A nanobody against an alpha-L-fucosidase C-terminal domain-containing protein

Target, from the PVC group, possibly a single domain of the protein: MGGRPIRSLVNENLAPYCQEDIRFTVKEGNLYAFVLARPTKDIVIKTLATGGLYEDEIARVSMLGSDERIEWNRSAAGLAIKLPQTLPGQRVVGFEIPAQ

Starting nanobody (VHH): QVQLQESGGGLVQPGGSLRLSCAASGDVSSIRAMGWYRQSPGKQRELVATIRRRRPTTHVYSVKGRFTISRENAKNAWYLQMNSLKPEDTGVYYCHALSRNFETSWGQGTQVTVSS

Predicted starting complex, target first:
């Protein structure tokens, strides 16, 4: 298990994820963003920057497995999500972004 | 999976020009959108410009009229032409791709330094 983390095409033992590692899925028109490591600070989803690669408007953001109101803001830096007070689960945290 | 490699960064004087390149390999036909981001010292990585199929390109206000994003289909390559460079443009520039299945990829980044 030696060696340093690698994010290249070189396979084998992948580097540990960090909270900047985001995976997306789409189901029934709704976008889901998964933060692949338990966040310890505000989350910034850079793919969802205003005017960027994802052009749809974002009106609501909710956390999967929680009723906590999510504070968020979208800018050129990305979709910023204030660190939730209580995180469900142990590793992956998911956010639902409903279709408009 | 799509792999991205940036090149073309370097040291340039204010007012100068650079052209950044982003070469894509792997499942390149799946790419629906490509963008350039930059991370200036002490700031978060931010969007600079985007290009999508059959849609107008976009550029953030701070680079208006100075930067142009373009695509060369035959080479699976994207470019960021940067003119009239300012010290504020200093940073690491990353290309970022979004595929039709919503997979994403980042390049490793290329350093741009605008300094006397």
């Amino acid at each position: 298990m030696g060696g340093r983390p690698i994010r290249s095409l070189v396979n084998e033992n992948l580097a540990p994820y960090c909270q900047e590692d985001i995976r997306f899925t789409v189901k029934e028109g709704n976008l889901y963003a998964f933060v692949l490591a338990r966040p310890t600070k505000d989350i910034v989803i850079k793919t969802l920057a205003t005017g960027g690669l994802y052009e749809d408007e974002i009106a609501r953001v909710s956390m999967l497995g929680s009723d906590e109101r999510i504070e968020w803001n979208r800018s050129a830096a990305g979709l910023a999500i204030k660190l939730p007070q209580t995180l469900p689960g142990q590793r992956v945290v998911g956010f639902e972004i409903p279709a408009q | 999976q799509v792999q991205l490699q940036e090149s073309g960064g370097g040291l340039v004087q204010p007012g100068g020009s650079l052209r950044l390149s982003c070469a894509a390999s792997g499942d390149v036909s799946s790419i629906r959108a490509m963008g350039w981001y930059r991370q200036s010292p002490g700031k978060q990585r931010e969007l600079v410009a985007t290009i999508r199929r059959r849609r107008p390109t976009t550029h953030v206000y701070s680079v208006k009229g100075r930067f142009t994003i373009s695509r060369e289909n035959a080479k699976n390559a994207w470019y960021l032409q940067m003119n009239s460079l300012k010290p504020e443009d200093t940073g690491v520039y990353y290309c970022h791709a979004l595929s039709r299945n919503f997979e994403t990829s980042w390049g490793q980044g290329t350093q741009v330094t605008v300094s006397s």

The site comprised target strand residues, including F24, V26 and L31, and loop residues at K46–E55 and A76–A77. The nanobody's CDRs surrounded target L53, while its framework lay against target K46, A76 and A77. Numbering is sequential along each chain and follows no antibody scheme.

All structures and binding effects here came from computational prediction, not from experiments. Each variant was made from and compared with the template, the best design up to that point, and all mutations were in the binder.

R52I/T58N/T104A gave a large predicted loss. In CDR2, R52 had formed a salt bridge with target E55 and T58 a hydrogen bond to the target G51 backbone, while T104 in CDR3 rested on target F24. Isoleucine cannot pair with a carboxylate, but the variant had no reliable pose and the effects could not be separated.

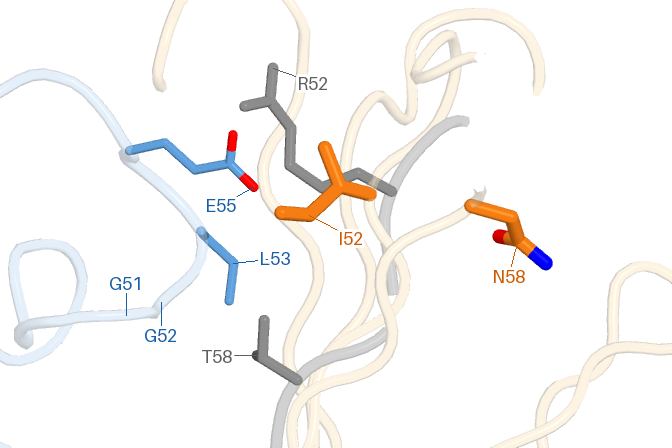
R52I/T58N overlaid on the template pose near target G51, G52, L53 and E55, with old side chains gray, new ones orange and target residues blue. Only one of the repeated predictions is pictured each time, with dashes for its possible hydrogen bonds; the discussion ignores those that don't recur across predictions.

Predicted binding also fell sharply with R52S/T58S/L98P, and no convincing complex formed. Serine kept a hydroxyl at 58 but removed the charge at 52. Proline replaced a CDR3 leucine that lay against target L53, and may also have strained the backbone.

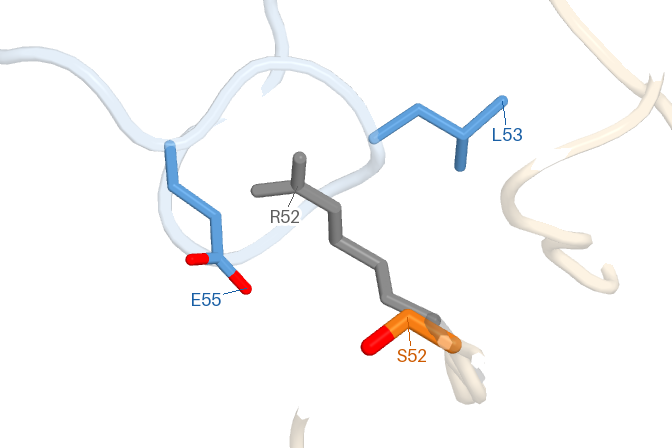
R52S overlaid on the template pose beside target L53 and E55.

T104K alone caused a large predicted loss, leaving the pose uncertain. The compact threonine had sat against target F24. A long, positive side chain probably fitted poorly between that ring and the similarly charged target K46.

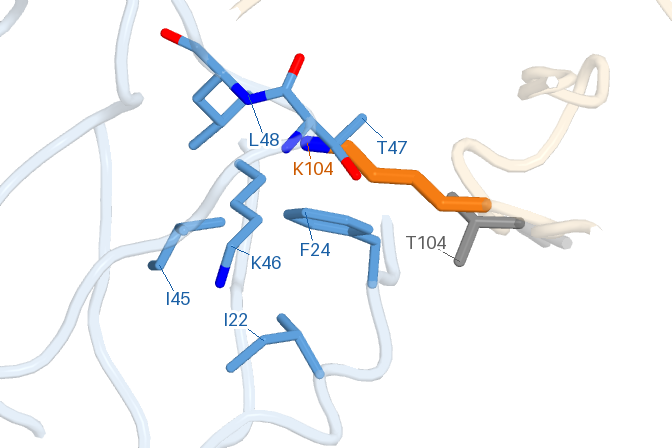
T104K overlaid on the template pose near target I22, F24, K46 and T47.

With G35D, predicted binding was greatly reduced. This CDR1 glycine had only grazed target L53. The variant could not be placed reliably, perhaps because there was little room for a side chain, especially a charged one beside a leucine.

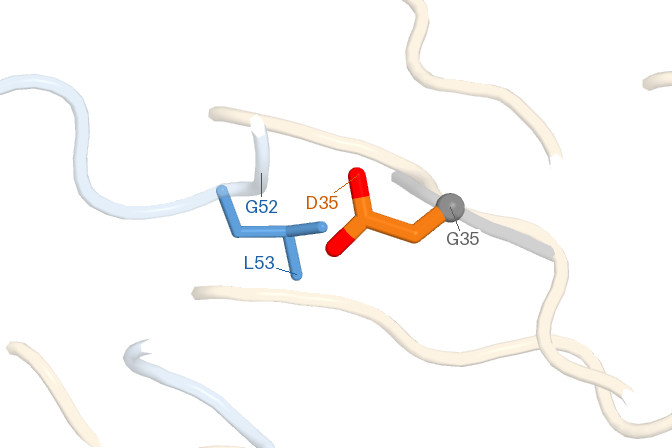
G35D overlaid on the template pose beside target G52 and L53.

R52K/T104D produced a large predicted loss and no dependable pose. Lysine preserved the positive charge facing target E55, while aspartate put a negative one where threonine had met target F24. Keeping the charge at 52 was therefore not enough in this combination.

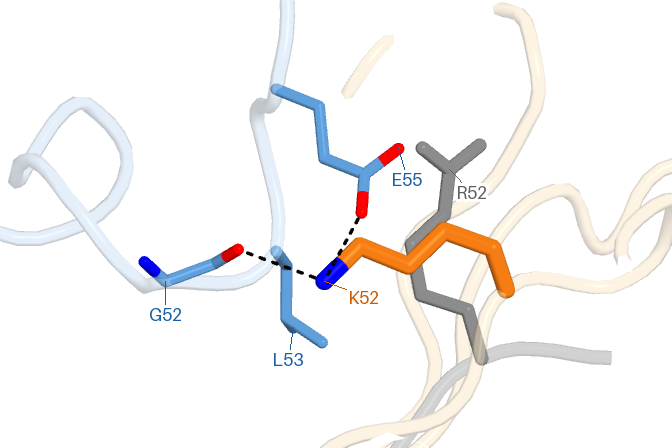
R52K with target G52, L53 and E55.

G35L/R52E/A97Y likewise reduced predicted binding severely. Glutamate reversed the charge opposite target E55, and bulky residues replaced G35 and the CDR3 residue A97, both at the fringe of target L53. Repulsion and crowding were both plausible, but no trustworthy pose emerged to distinguish them.

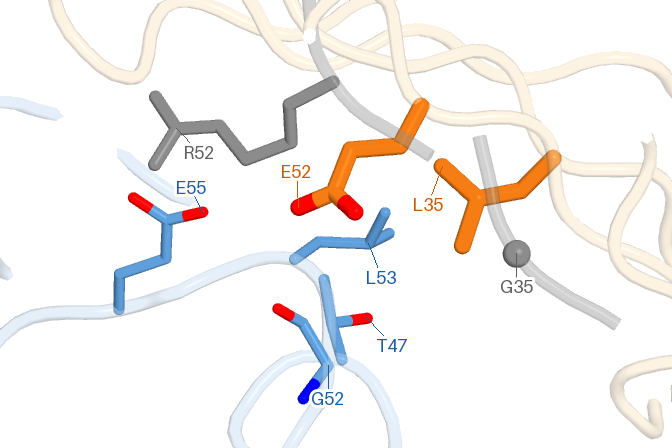
R52E and G35L with target T47, G52, L53 and E55.

A97P led to a large predicted loss, with the binding position unresolved. Alanine's marginal contact with target L53 did not explain this. Proline lacks a backbone NH and may have distorted the base of CDR3, between the contact residues H96 and L98.

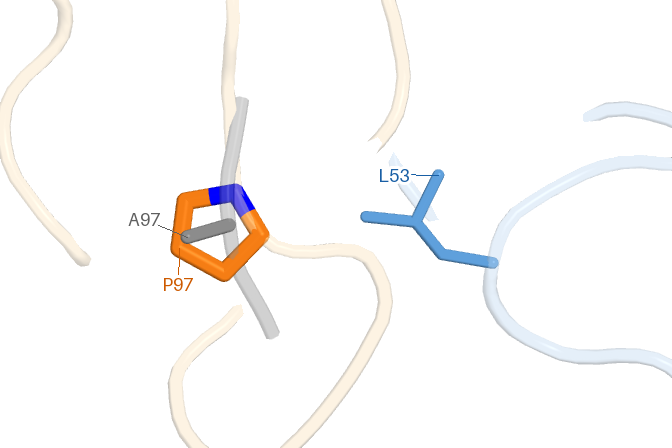
A97P overlaid on the template pose beside target L53.

For A33M/T58D, predicted binding was far weaker and the pose unreliable. A33 in CDR1 had fitted against target L53, where methionine may have been too long. Aspartate at 58 could not donate threonine's hydrogen bond to the target G51 backbone.

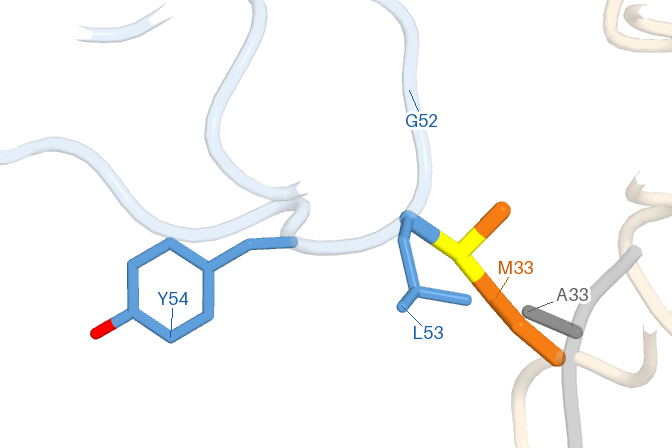
A33M with target G52, L53 and Y54.

A33I/H96E brought a large predicted loss. H96 in CDR3 had hydrogen-bonded to target T47 and lain against both it and target L53. Exchanging that ring for a carboxylate, enlarging the alanine, or both could explain why no credible complex was found.

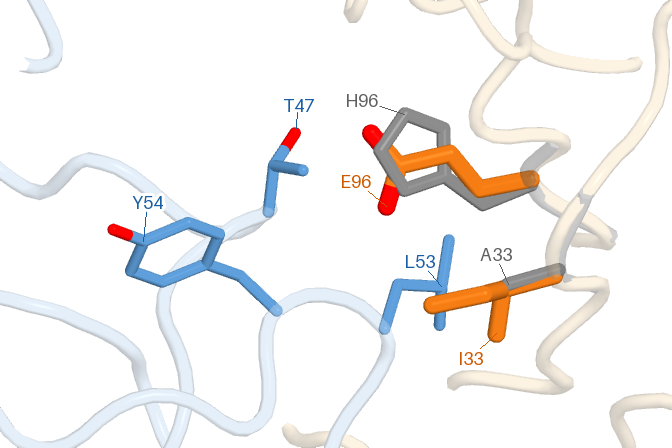
H96E/A33I overlaid on the template pose near target T47, L53 and Y54.

T58L by itself strongly reduced predicted binding and gave no reliable pose. Leucine removed the hydroxyl that had bonded to the target G51 backbone and added bulk. Either could have mattered, and the earlier polar replacements settled nothing because each came with other mutations.

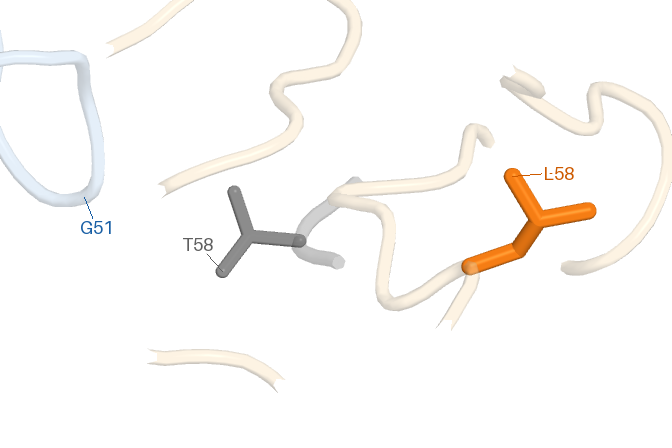
T58L overlaid on the template pose beside target G51.

T50N/L98H/T104W was a large predicted loss, without a convincing pose. T50 in CDR2 had touched target G52 and L53, so this variant put more polar groups at both 50 and 98, around the target leucine. Tryptophan may also have crowded target F24.

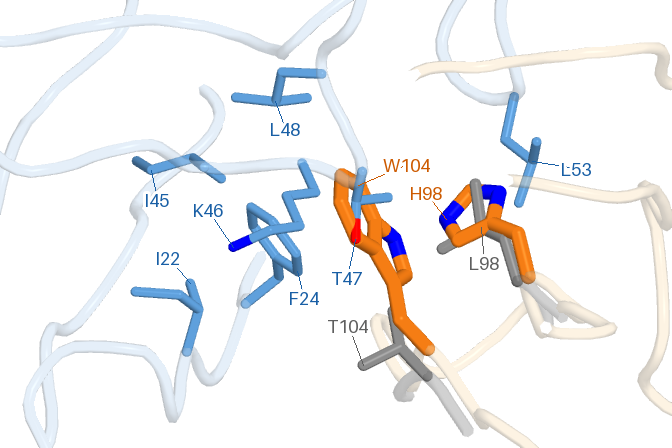
T104W/L98H overlaid on the template pose near target F24, K46, T47 and L53.

R52H/F102M gave a predicted gain and became the template. H52 gave up the salt bridge but hydrogen-bonded to the backbone of target G52 and L53, and leaned on target L53 and E55. In CDR3, F102 had contacted target V26, L31 and Y54, and the flexible methionine exchanged V26 for target F24. The pose shifted, with binder R32 gaining a salt bridge to target D56 and binder L98 reaching target Y54, while framework Y37 and R45 left target K46. Arginine at 52 was evidently replaceable, though this comparison did not separate the mutations.

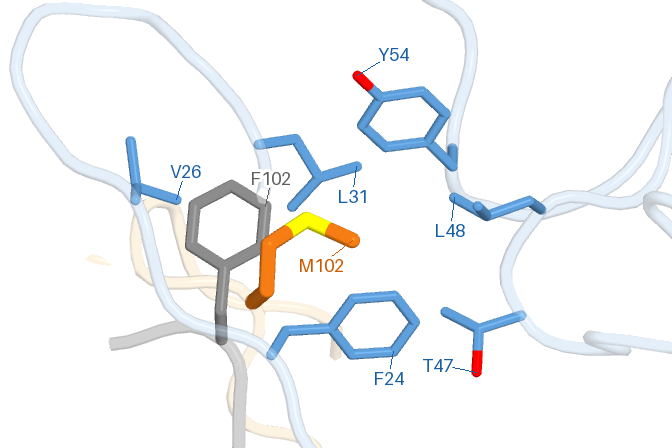
F102M with target F24, V26, L31 and Y54.

Predicted binding was reduced by R32I/N101R. R32 in CDR1 had rested on target Y54 and formed salt bridges with target E55 and D56, whereas isoleucine made no lasting contact. The CDR3 residue 101 merely exchanged a glancing contact with target V26 for one with F24. Binder R55 gained a bridge to target E55, but binder H52 lost its target G52 hydrogen bond and L53 packing. Removing R32 seemed the likelier cause.

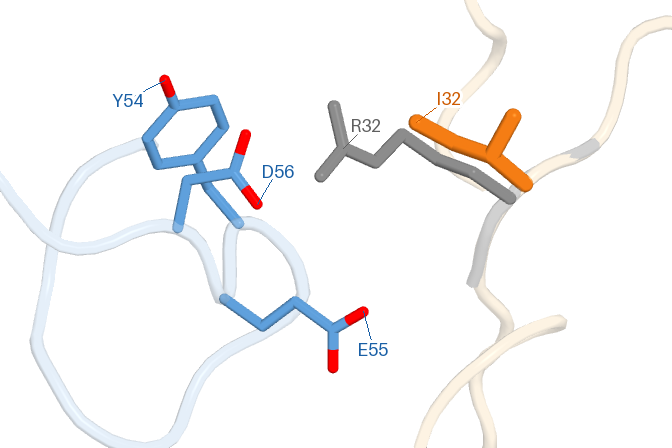
R32I with target Y54, E55 and D56.

T50N/L98Q/R100K resulted in a large predicted loss and an uncertain pose. R100 in CDR3 had only brushed target V26, and lysine kept its charge. More suspect were the amides replacing T50, against target L53, and L98, against target L53 and Y54, since polar groups are costly to bury on hydrophobic surfaces.

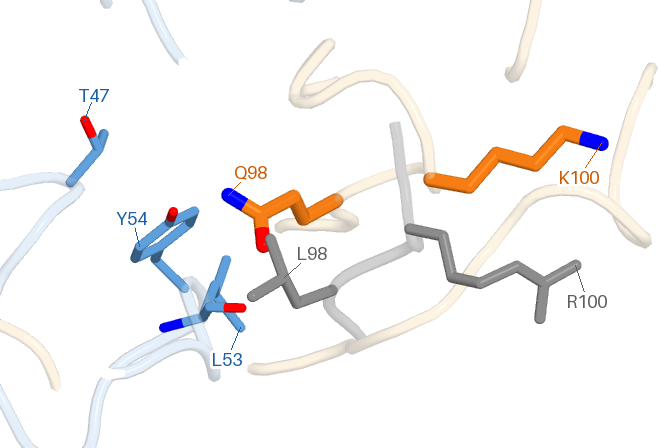
L98Q/R100K with target T47, L53 and Y54.

R55G/L98M left predicted binding essentially unchanged, and the template was kept. Methionine preserved leucine's contacts with target L53 and Y54. Glycine in CDR2 gave up the arginine's packing on target E55, and binder H52 slipped off target L53. R55 thus appeared dispensable here, unless the mutations offset each other.

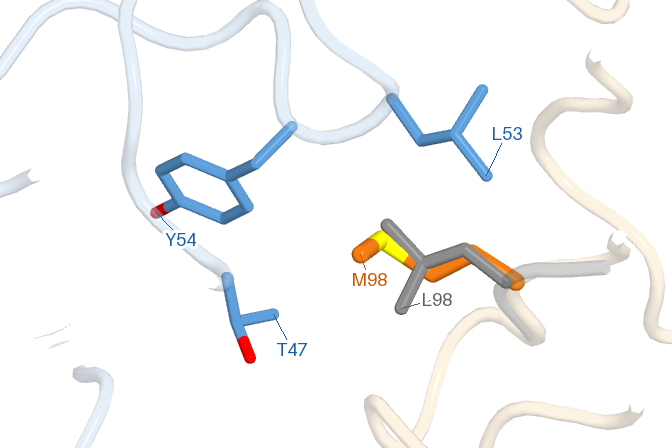
L98M with target T47, L53 and Y54.

L98F sharply reduced predicted binding, and no dependable pose remained. Since leucine and methionine had both fitted against target L53 and Y54, hydrophobicity alone seemed insufficient. The rigid ring was probably the wrong shape for the space.

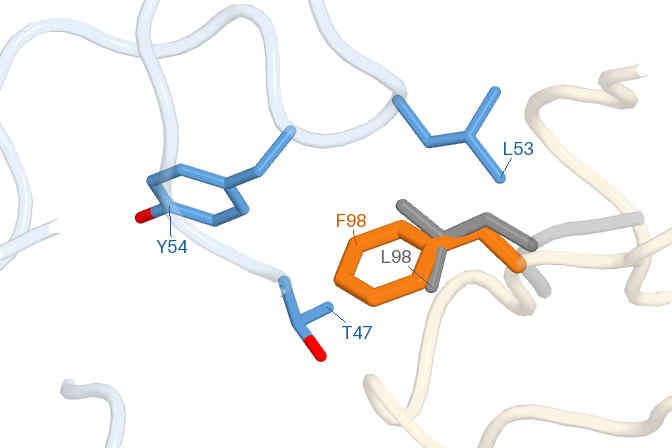
L98F with target T47, L53 and Y54.

T50V improved predicted binding and was carried forward as the template. Valine retained threonine's contact with target L53, and binder Y37 now reached that leucine too. Replacing a hydroxyl with a methyl at nearly constant size probably made a better hydrophobic seat, consistent with the losses of both T50N combinations.

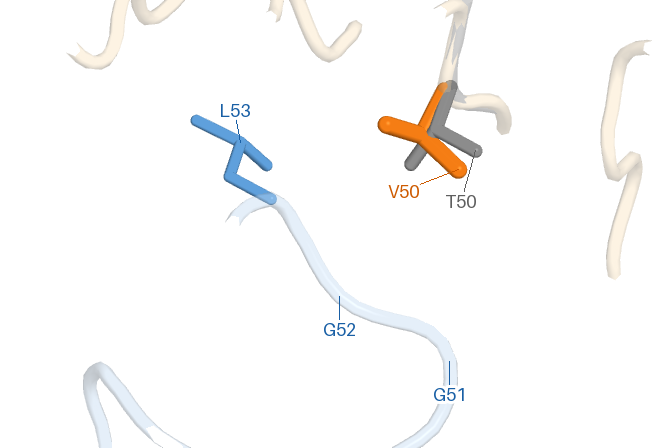
T50V with target G51, G52 and L53.

The reversion M102F gave a predicted loss. Phenylalanine kept methionine's contacts with target F24, L31 and Y54 and added target T47 and L48, but binder Y37 lost its contact with target L53. Touching more residues did not help, possibly because this ring's placement disturbed the packing elsewhere.

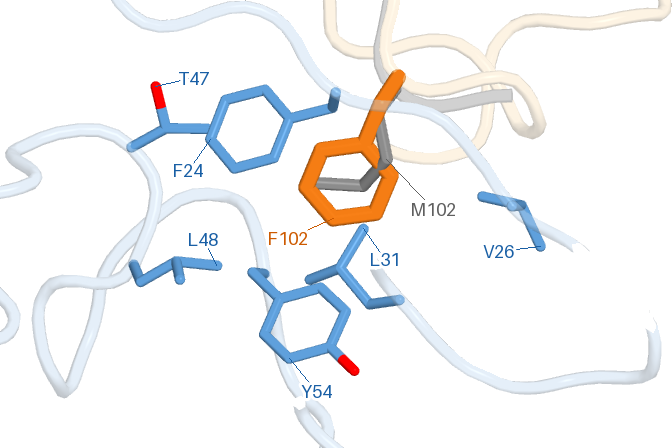
M102F with target F24, V26, L31, T47, L48 and Y54.

H52R/M102W/E103A yielded a predicted gain and replaced the template. R52 recovered the target E55 salt bridge and hydrogen-bonded to the backbone of target G51 and G52. Tryptophan kept methionine's contacts with target F24, L31 and Y54 and added target V26, while position 103 in CDR3 had no lasting contact before or after. The pose shifted again: binder Y37 regained its packing and backbone hydrogen bond with target K46, framework Q44 met target A77, and binder R32 let go of target Y54, E55 and D56. The broad indole plausibly suited the hydrophobic patch, but no mutation could be credited individually.

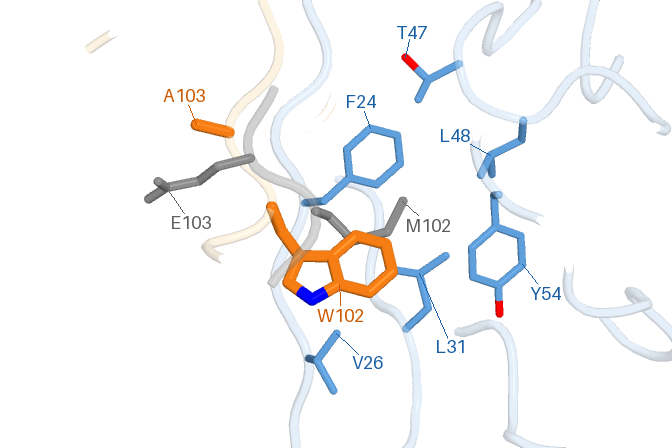
M102W/E103A with target F24, V26, L31 and Y54.

That variant was the best overall. It differed from the start by T50V/F102W/E103A, had a confidently modelled interface, and showed a large predicted gain over the starting nanobody.

Final sequence: QVQLQESGGGLVQPGGSLRLSCAASGDVSSIRAMGWYRQSPGKQRELVAVIRRRRPTTHVYSVKGRFTISRENAKNAWYLQMNSLKPEDTGVYYCHALSRNWATSWGQGTQVTVSS

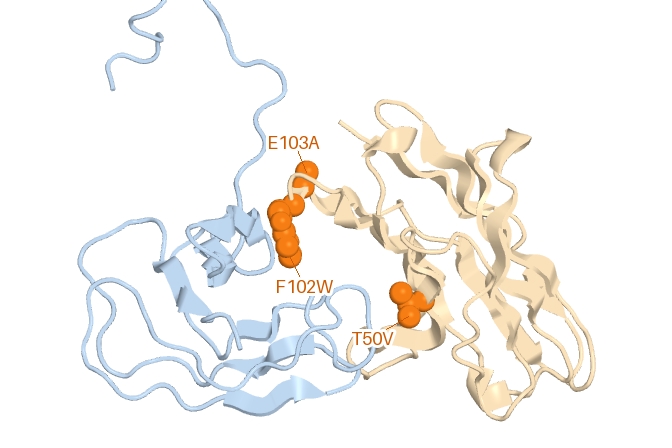
The final complex, with the target pale blue, the binder pale orange and side chains that differ from the start as orange spheres.

Overall, the predictions favored a close-fitting, mostly nonpolar surround for target L53, built from binder A33, Y37, V50, H96 and L98, with H96 also hydrogen-bonding to target T47. Valine beat threonine at 50, and leucine or methionine suited 98. The target patch of F24, V26, L31 and Y54 took a hydrophobic residue at binder 102: methionine beat phenylalanine alongside H52, and tryptophan featured in the best design alongside R52. At 52, the favored side chains hydrogen-bonded to the target loop backbone, with arginine also pairing with target E55. Binder R32 seemed useful in the H52 pose only. The framework completed the interface, with Y37, R45 and W106 on target K46, and Q44, E46 and L47 along target A49, A76 and A77.

The predictions disfavored aspartate at binder 35, proline at 97, phenylalanine at 98, leucine at 58 and lysine at 104, each tested alone. Larger residues at 33, glutamate at 96 and polar residues at 50 or 98 also fared badly, though only in combinations. Every variant that replaced T58 or T104 had much weaker predicted binding, which favored keeping both threonines.